# Minibinder variants against cyclic pyranopterin monophosphate synthase

The binder covered a largely nonpolar helical face of cyclic pyranopterin monophosphate synthase, with a hydrophobic patch and a lysine-bearing loop at one end and charged side chains at the other. All structures and outcomes here were computed, and none was tested experimentally.

Target sequence: MFSLLTKFPSFVFNRFGYQFASSSSSSTFSHITPDGNITMVDIGEKKSTQRQAIVEATVKFPDSHTFQSYFNITTKKGDARLCSKLAGILAAKRTSDLIPLCHQLPLSHIDIEYEHKHEENEVLVRCICSTNYQTGVEMEAMVGATIAAVTIYDMCKALSKSIEIRNIRLVEKTGGKSSIHSK

Starting binder: SEEIEKEKEEFVEKALKLLVKAARSGDFDPQIAELMKFLARYLAKEFKKEIKPIAEKWIKIFEKVKEEVKDSPLRVEAVETVIEALKKVKSEPN

Modelled complex:
Amino acid sequence: MFSLLTKFPSFVFNRFGYQFASSSSSSTFSHITPDGNITMVDIGEKKSTQRQAIVEATVKFPDSHTFQSYFNITTKKGDARLCSKLAGILAAKRTSDLIPLCHQLPLSHIDIEYEHKHEENEVLVRCICSTNYQTGVEMEAMVGATIAAVTIYDMCKALSKSIEIRNIRLVEKTGGKSSIHSK
Amino acid sequence: SEEIEKEKEEFVEKALKLLVKAARSGDFDPQIAELMKFLARYLAKEFKKEIKPIAEKWIKIFEKVKEEVKDSPLRVEAVETVIEALKKVKSEPN
Repeated sequence: MFSLLTKFPSFVFNRFGYQFASSSSSSTFSHITPDGNITMVDIGEKKSTQRQAIVEATVKFPDSHTFQSYFNITTKKGDARLCSKLAGILAAKRTSDLIPLCHQLPLSHIDIEYEHKHEENEVLVRCICSTNYQTGVEMEAMVGATIAAVTIYDMCKALSKSIEIRNIRLVEKTGGKSSIHSK
Repeated sequence: SEEIEKEKEEFVEKALKLLVKAARSGDFDPQIAELMKFLARYLAKEFKKEIKPIAEKWIKIFEKVKEEVKDSPLRVEAVETVIEALKKVKSEPN
């Protein structure tokens, strides 16, 4: 006798930007099969709130030639963004080790996105952190964005020592609402 | 130029060191595993010249890391992917 759960692999919860090769799509069990299942679970969790923070850091290149060299390297021969993303995510997970007044908290999601502003010779590094918990995640997003930006600087410093990291700022902070997850 | 080639070599070594740090991370999860595998395959595809002379050294390092994390199938799979990528580059003709 087959349960309905054997038809829905744990991969159902995999997001567009994350490819998990190792698991069926039904991760932590959720009632995915009826749409109301997911909604009913969310209603039952009134004491935990979904919290999200987005921090943005700007990596400014000194001129269009230097920026274009960075951009061409990233798209053609290498993706410094992969190293930048991995480094930033690792750092965000270690925020309590780096920021003395922060306590460790569970992160349900960390992502780092890149937006290239060709006319400004900039790459915007956004760290998005989410949790279902009693405190916010703005410091985790701050650490993630900062280290991801520094990693881009480190990997591009041969192009110019005049690259700057600017405007590390909290862009969005939400709590008590369903998270927006995909971008 | 020679400076650009040296920077490529330094990039590859930094990326391999980052993969070691990721494998040992206390908060290792499937997202980190997938990023490790993507980075390893990317390096093996785009930096073969830079990897080939250092591949044997780094294979030995990752074999040691694999033993350290042997109780974690998720970490082992990610580390094995790095080792396989390095071995493939080592064995390819120039």

Each variant was made from, and compared with, the best binder so far, called the reference.

## 1. Ala15Gly + Asp29Phe

Binder Ala15, in helix 1, grazed target Cys83, while loop residue Asp29 formed a salt bridge with target Lys93. Computed binding fell sharply. No reliable pose emerged, so weakening of the helix by glycine and loss of the charge pair remained only possible causes.

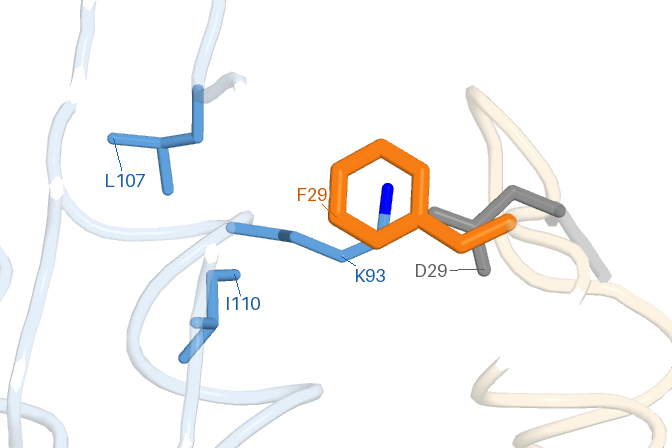
Asp29Phe near target Lys93, with the old side chain gray, the new one orange and target residues blue. In every panel, a dashed line is a polar contact in that particular model; a bond that most other predictions lack is treated as absent in the text.

## 2. Glu7Phe + Tyr42Asn

Binder Glu7, in helix 1, touched target Ala158; Tyr42, in helix 2, lay along target loop Lys77–Asp79 and hydrogen-bonded to its backbone. The variant was predicted to bind far better and became the reference. Phe7 nestled among target Ile73, Thr74, Cys156, Ala158 and Leu159, while Asn42 touched only target Asp79 and Leu82. An aromatic ring plausibly suited the hydrophobic patch better than a carboxylate, although neither replacement was tested alone.

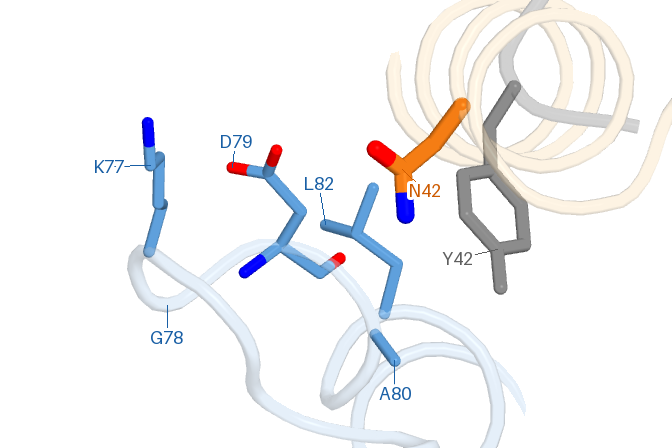
Tyr42Asn beside target Lys77, Asp79 and Leu82.

## 3. Phe7His + Leu35Asn

Binder Phe7 occupied that patch, and Leu35, in helix 2, rested against target Lys85 and Leu86. Computed binding went down. His7 kept target Ile73 and hydrogen-bonded to the backbone of target Met155, but Asn35 scarcely reached the surface. Both polar replacements probably sacrificed useful nonpolar contact.

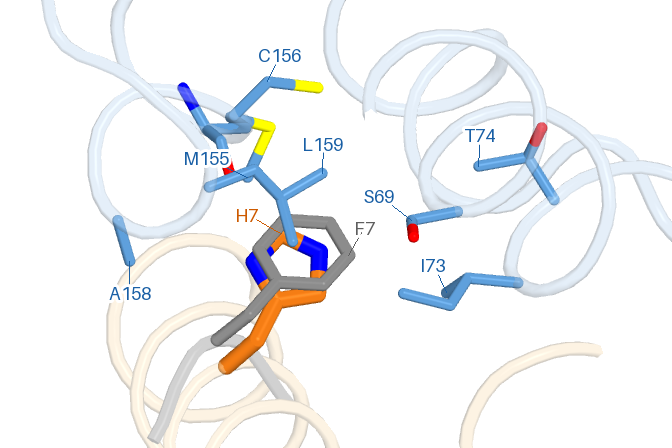
Phe7His among target Ile73, Met155 and Leu159.

## 4. Leu18Asp + Ala22Ser

In binder helix 1, Leu18 covered target Cys83, Leu86 and Ala87, and Ala22 met target Leu86. This pair was predicted to bind much worse. Ser22 preserved its contact, whereas Asp18 only brushed target Cys83. Putting a short, charged side chain against a nonpolar face was the likely cost.

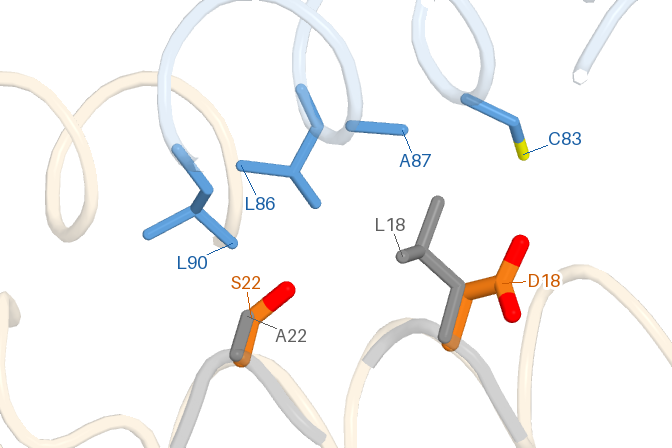
Leu18Asp + Ala22Ser facing target Cys83, Leu86 and Ala87.

## 5. Gly26Arg + Asp27Met

In the binder loop, Gly26 had no lasting contact, and Asp27 lay against target Lys93 and Arg94, near the like charge of target Asp97. Computed binding went up, and both replacements were carried forward. Arg26 formed a salt bridge with target Asp97, while Met27 retained the packing. Together they appeared to turn repulsion into attraction.

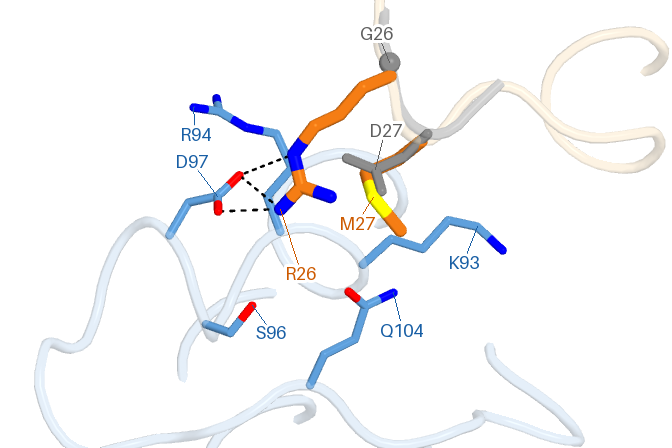
Gly26Arg + Asp27Met near target Lys93, Arg94 and Asp97.

## 6. Leu19Phe + Ala22Ile

Binder Leu19 skimmed target Leu86, on which binder Ala22 also sat. A large drop in computed binding followed. Both larger side chains contacted target Leu86, but binder Leu18 lost that contact and binder Phe11 left target Cys83, suggesting that the bulk unseated helix 1.

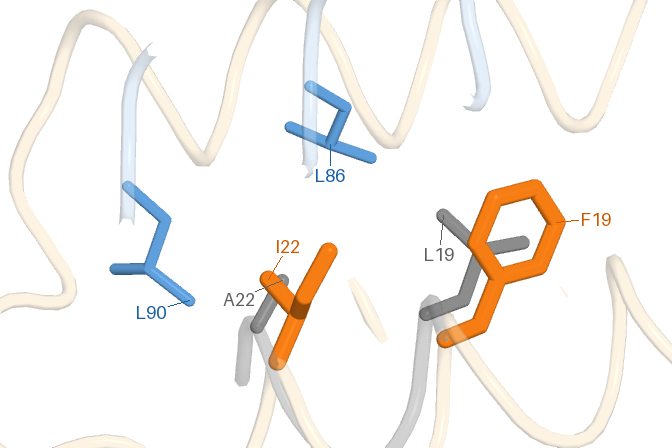
Leu19Phe + Ala22Ile beside target Leu86 and Leu90.

## 7. Gln31Glu + Ser91Glu

Binder Gln31, in helix 2, touched target Ile89 and hydrogen-bonded to target Lys93 and the Ile110 backbone; Ser91, in binder helix 4, had no steady contact. The variant was predicted to bind worse. Glu31 formed a salt bridge with target Lys93 but lost the backbone bond, perhaps because glutamate lacks glutamine's hydrogen-bond donor. Glu91 stayed off the interface, though an indirect effect remained possible.

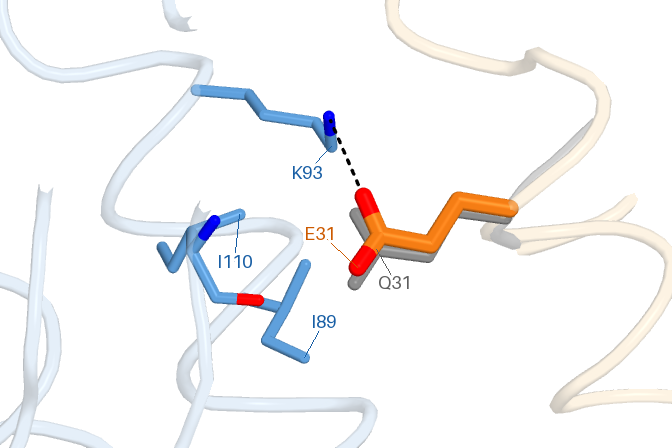
Gln31Glu near target Ile89, Lys93 and Ile110.

## 8. Ala22Val + Met27Phe

Binder Ala22 contacted target Leu86, and Met27 leaned on target Lys93 and Arg94. Computed binding was about the same, so the reference stood. Val22 kept its partner and Phe27 also reached target Asp97. Contacts elsewhere on helix 1 were both gained and lost, possibly cancelling out.

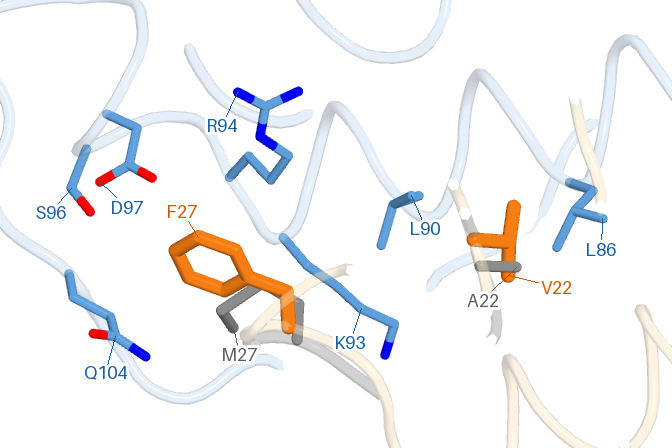
Ala22Val + Met27Phe near target Leu86, Lys93 and Asp97.

## 9. Met27Phe + Glu46Asn

Binder Met27 lay on target Lys93 and Arg94, while Glu46, in helix 2, touched target Lys77. Predicted to bind about as well, this variant was not adopted. Phe27 extended to target Asp97 and Gln104, and Asn46 hydrogen-bonded to the backbone of target Lys77. Why these additions brought no benefit was unclear.

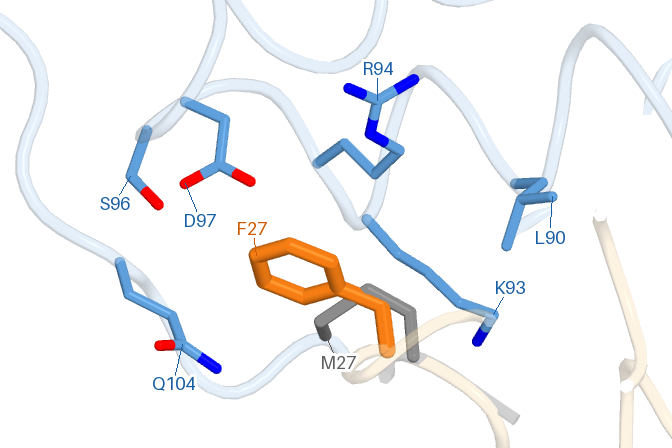
Met27Phe beside target Lys93, Asp97 and Gln104.

## 10. Phe11Trp + Ala22Tyr

In binder helix 1, Phe11 sat among target Ala80, Cys83 and Met155, and Ala22 against target Leu86. Computed binding went down steeply. Trp11 exchanged target Cys83 for Ile73, and Tyr22 spread over target Leu86, Ala87 and Leu90. Binder Leu18 lost target Leu86 and Ala87, as though the larger rings had crowded it out.

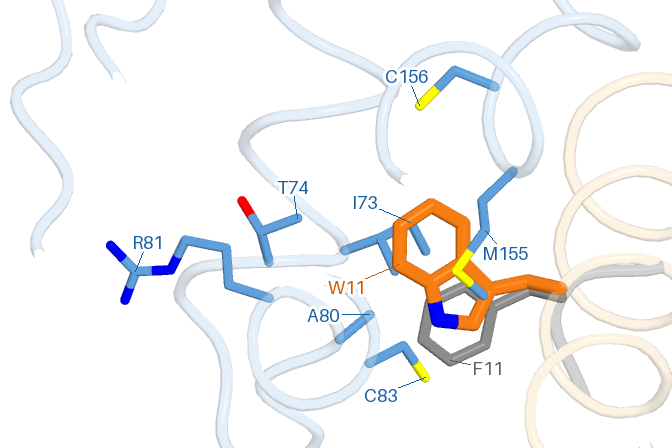
Phe11Trp among target Ile73, Ala80, Cys83 and Met155.

## 11. Phe7Ile + Gln31Glu

Binder Phe7 contacted target Ile73, Thr74, Met155, Cys156 and Leu159; binder Gln31 bonded to target Lys93 and Ile110. The combination was predicted to bind worse. Ile7 reached only target Ile73 and Leu159, and Glu31 again lost the backbone bond while gaining a salt bridge. Either loss could have been responsible.

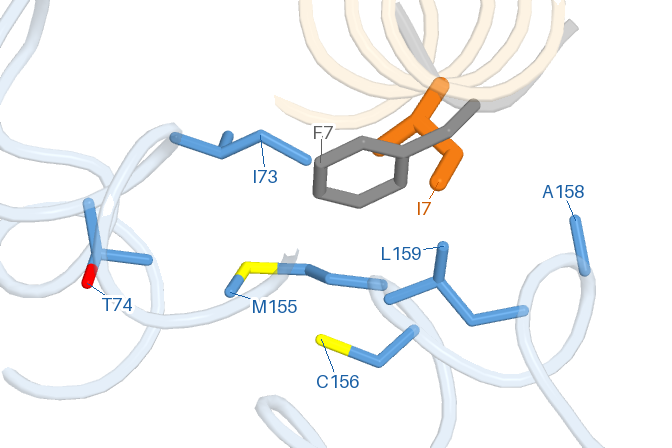
Phe7Ile facing target Ile73 and Leu159.

## 12. Glu46Gln + Phe47Tyr

Binder Glu46 rested on target Lys77, and loop residue Phe47 just reached target Gly78. With computed binding essentially level, the reference was retained. Gln46 added a backbone hydrogen bond with target Lys77, and Tyr47 met target Lys77 and Asp79. Such polar contacts may merely have replaced interactions with water.

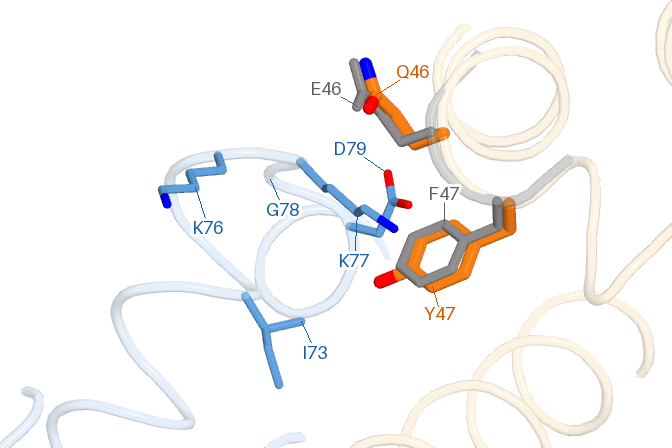
Glu46Gln + Phe47Tyr along target Lys77, Gly78 and Asp79.

## 13. Met27Arg + Leu35Val

Binder Met27 touched target Lys93 and Arg94, and binder Leu35 spanned target Lys85 and Leu86. Computed binding declined. Arg27 gained a salt bridge with target Asp97 and a hydrogen bond to the Lys93 backbone, but Val35 lost target Lys85. Valine's shorter reach, or arginine's charge beside basic target residues, may have outweighed the gains.

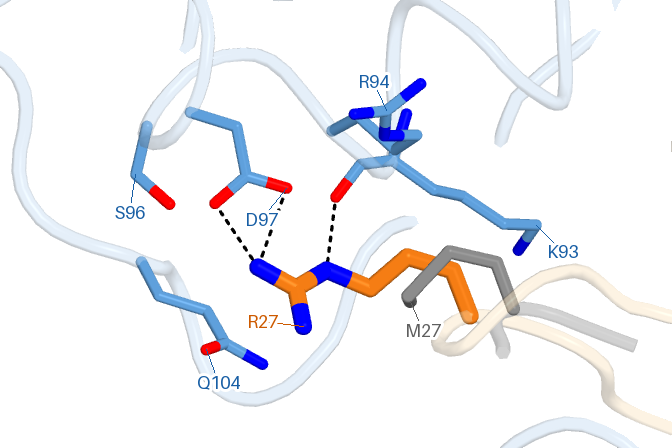
Met27Arg near target Lys93, Arg94 and Asp97.

## 14. Asp29Glu + Gln31Val

Binder Asp29 and Gln31 both engaged target Lys93, with Gln31 also bonding to target Ile110. The result was predicted to bind far worse. Glu29 preserved the salt bridge, but Val31 hardly met the target, and binder Met27 and Ile32 lost some packing. Removing glutamine's hydrogen bonds seemed the likelier cause.

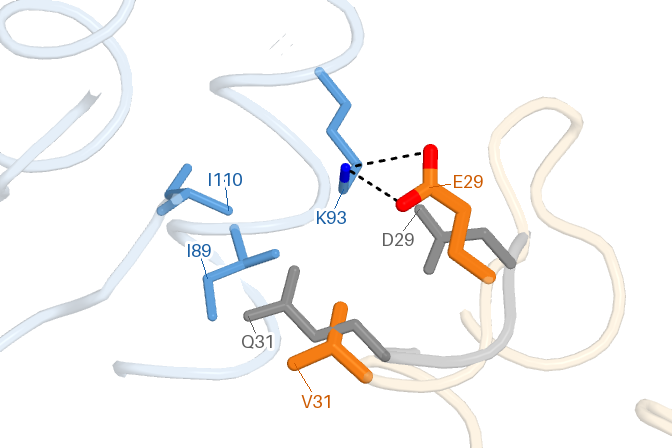
Asp29Glu + Gln31Val near target Ile89, Lys93 and Ile110.

## 15. Phe38Glu + Glu46Met

In binder helix 2, Phe38 contacted target Leu82 and Glu46 contacted target Lys77. Computed binding rose, making this the reference. Glu38 kept its partner, while Met46 stretched across target Thr74 and Lys77–Ala80. A flexible, nonpolar side chain probably fitted this loop more closely, although Glu38 may also have contributed.

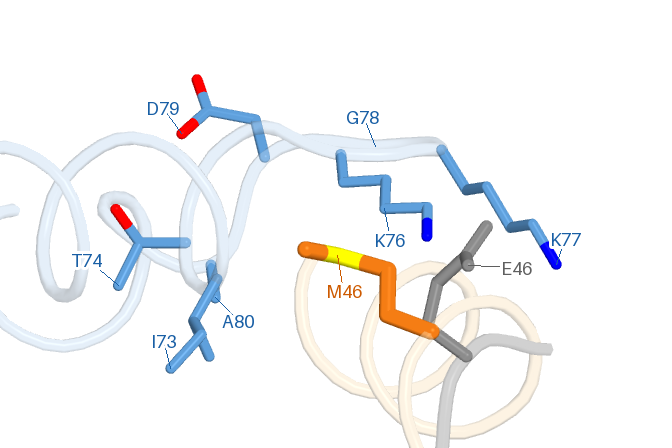
Glu46Met against target Thr74 and Lys77–Ala80.

## The best design and what the predictions favored

Variant 15 was the best overall and was predicted to bind far better than the start. It carried Glu7Phe + Gly26Arg + Asp27Met + Phe38Glu + Tyr42Asn + Glu46Met.

Final binder: SEEIEKFKEEFVEKALKLLVKAARSRMFDPQIAELMKELARNLAKMFKKEIKPIAEKWIKIFEKVKEEVKDSPLRVEAVETVIEALKKVKSEPN

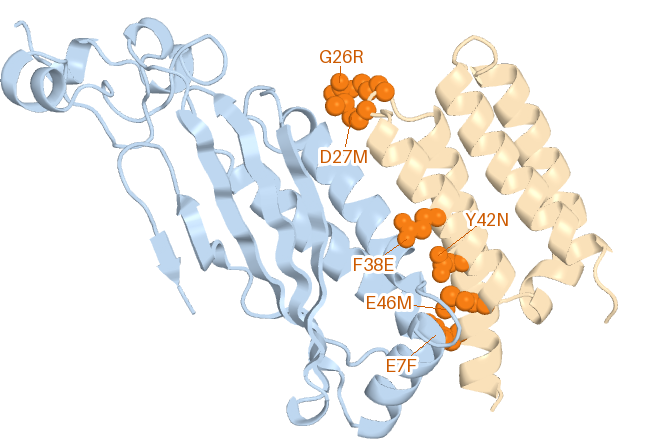
The final complex, with the target pale blue, the binder pale orange and side chains differing from the start as orange spheres.

Because replacements came in pairs, preferences at single positions remained inferences. The predictions favored a nonpolar core of binder contacts: Phe7 in the hydrophobic patch, Phe11 beside it, Leu18 and Leu35 around target Leu86, and Met46 along the target loop. At the charged end, they favored binder Arg26 opposite target Asp97, an uncharged residue at 27, Asp29 near target Lys93, and a Gln31 amide reaching the target backbone.

The changes to avoid were smaller or polar side chains at binder positions 7, 18 and 35, loss of the amide at 31, and substantial extra bulk around 11, 19 and 22.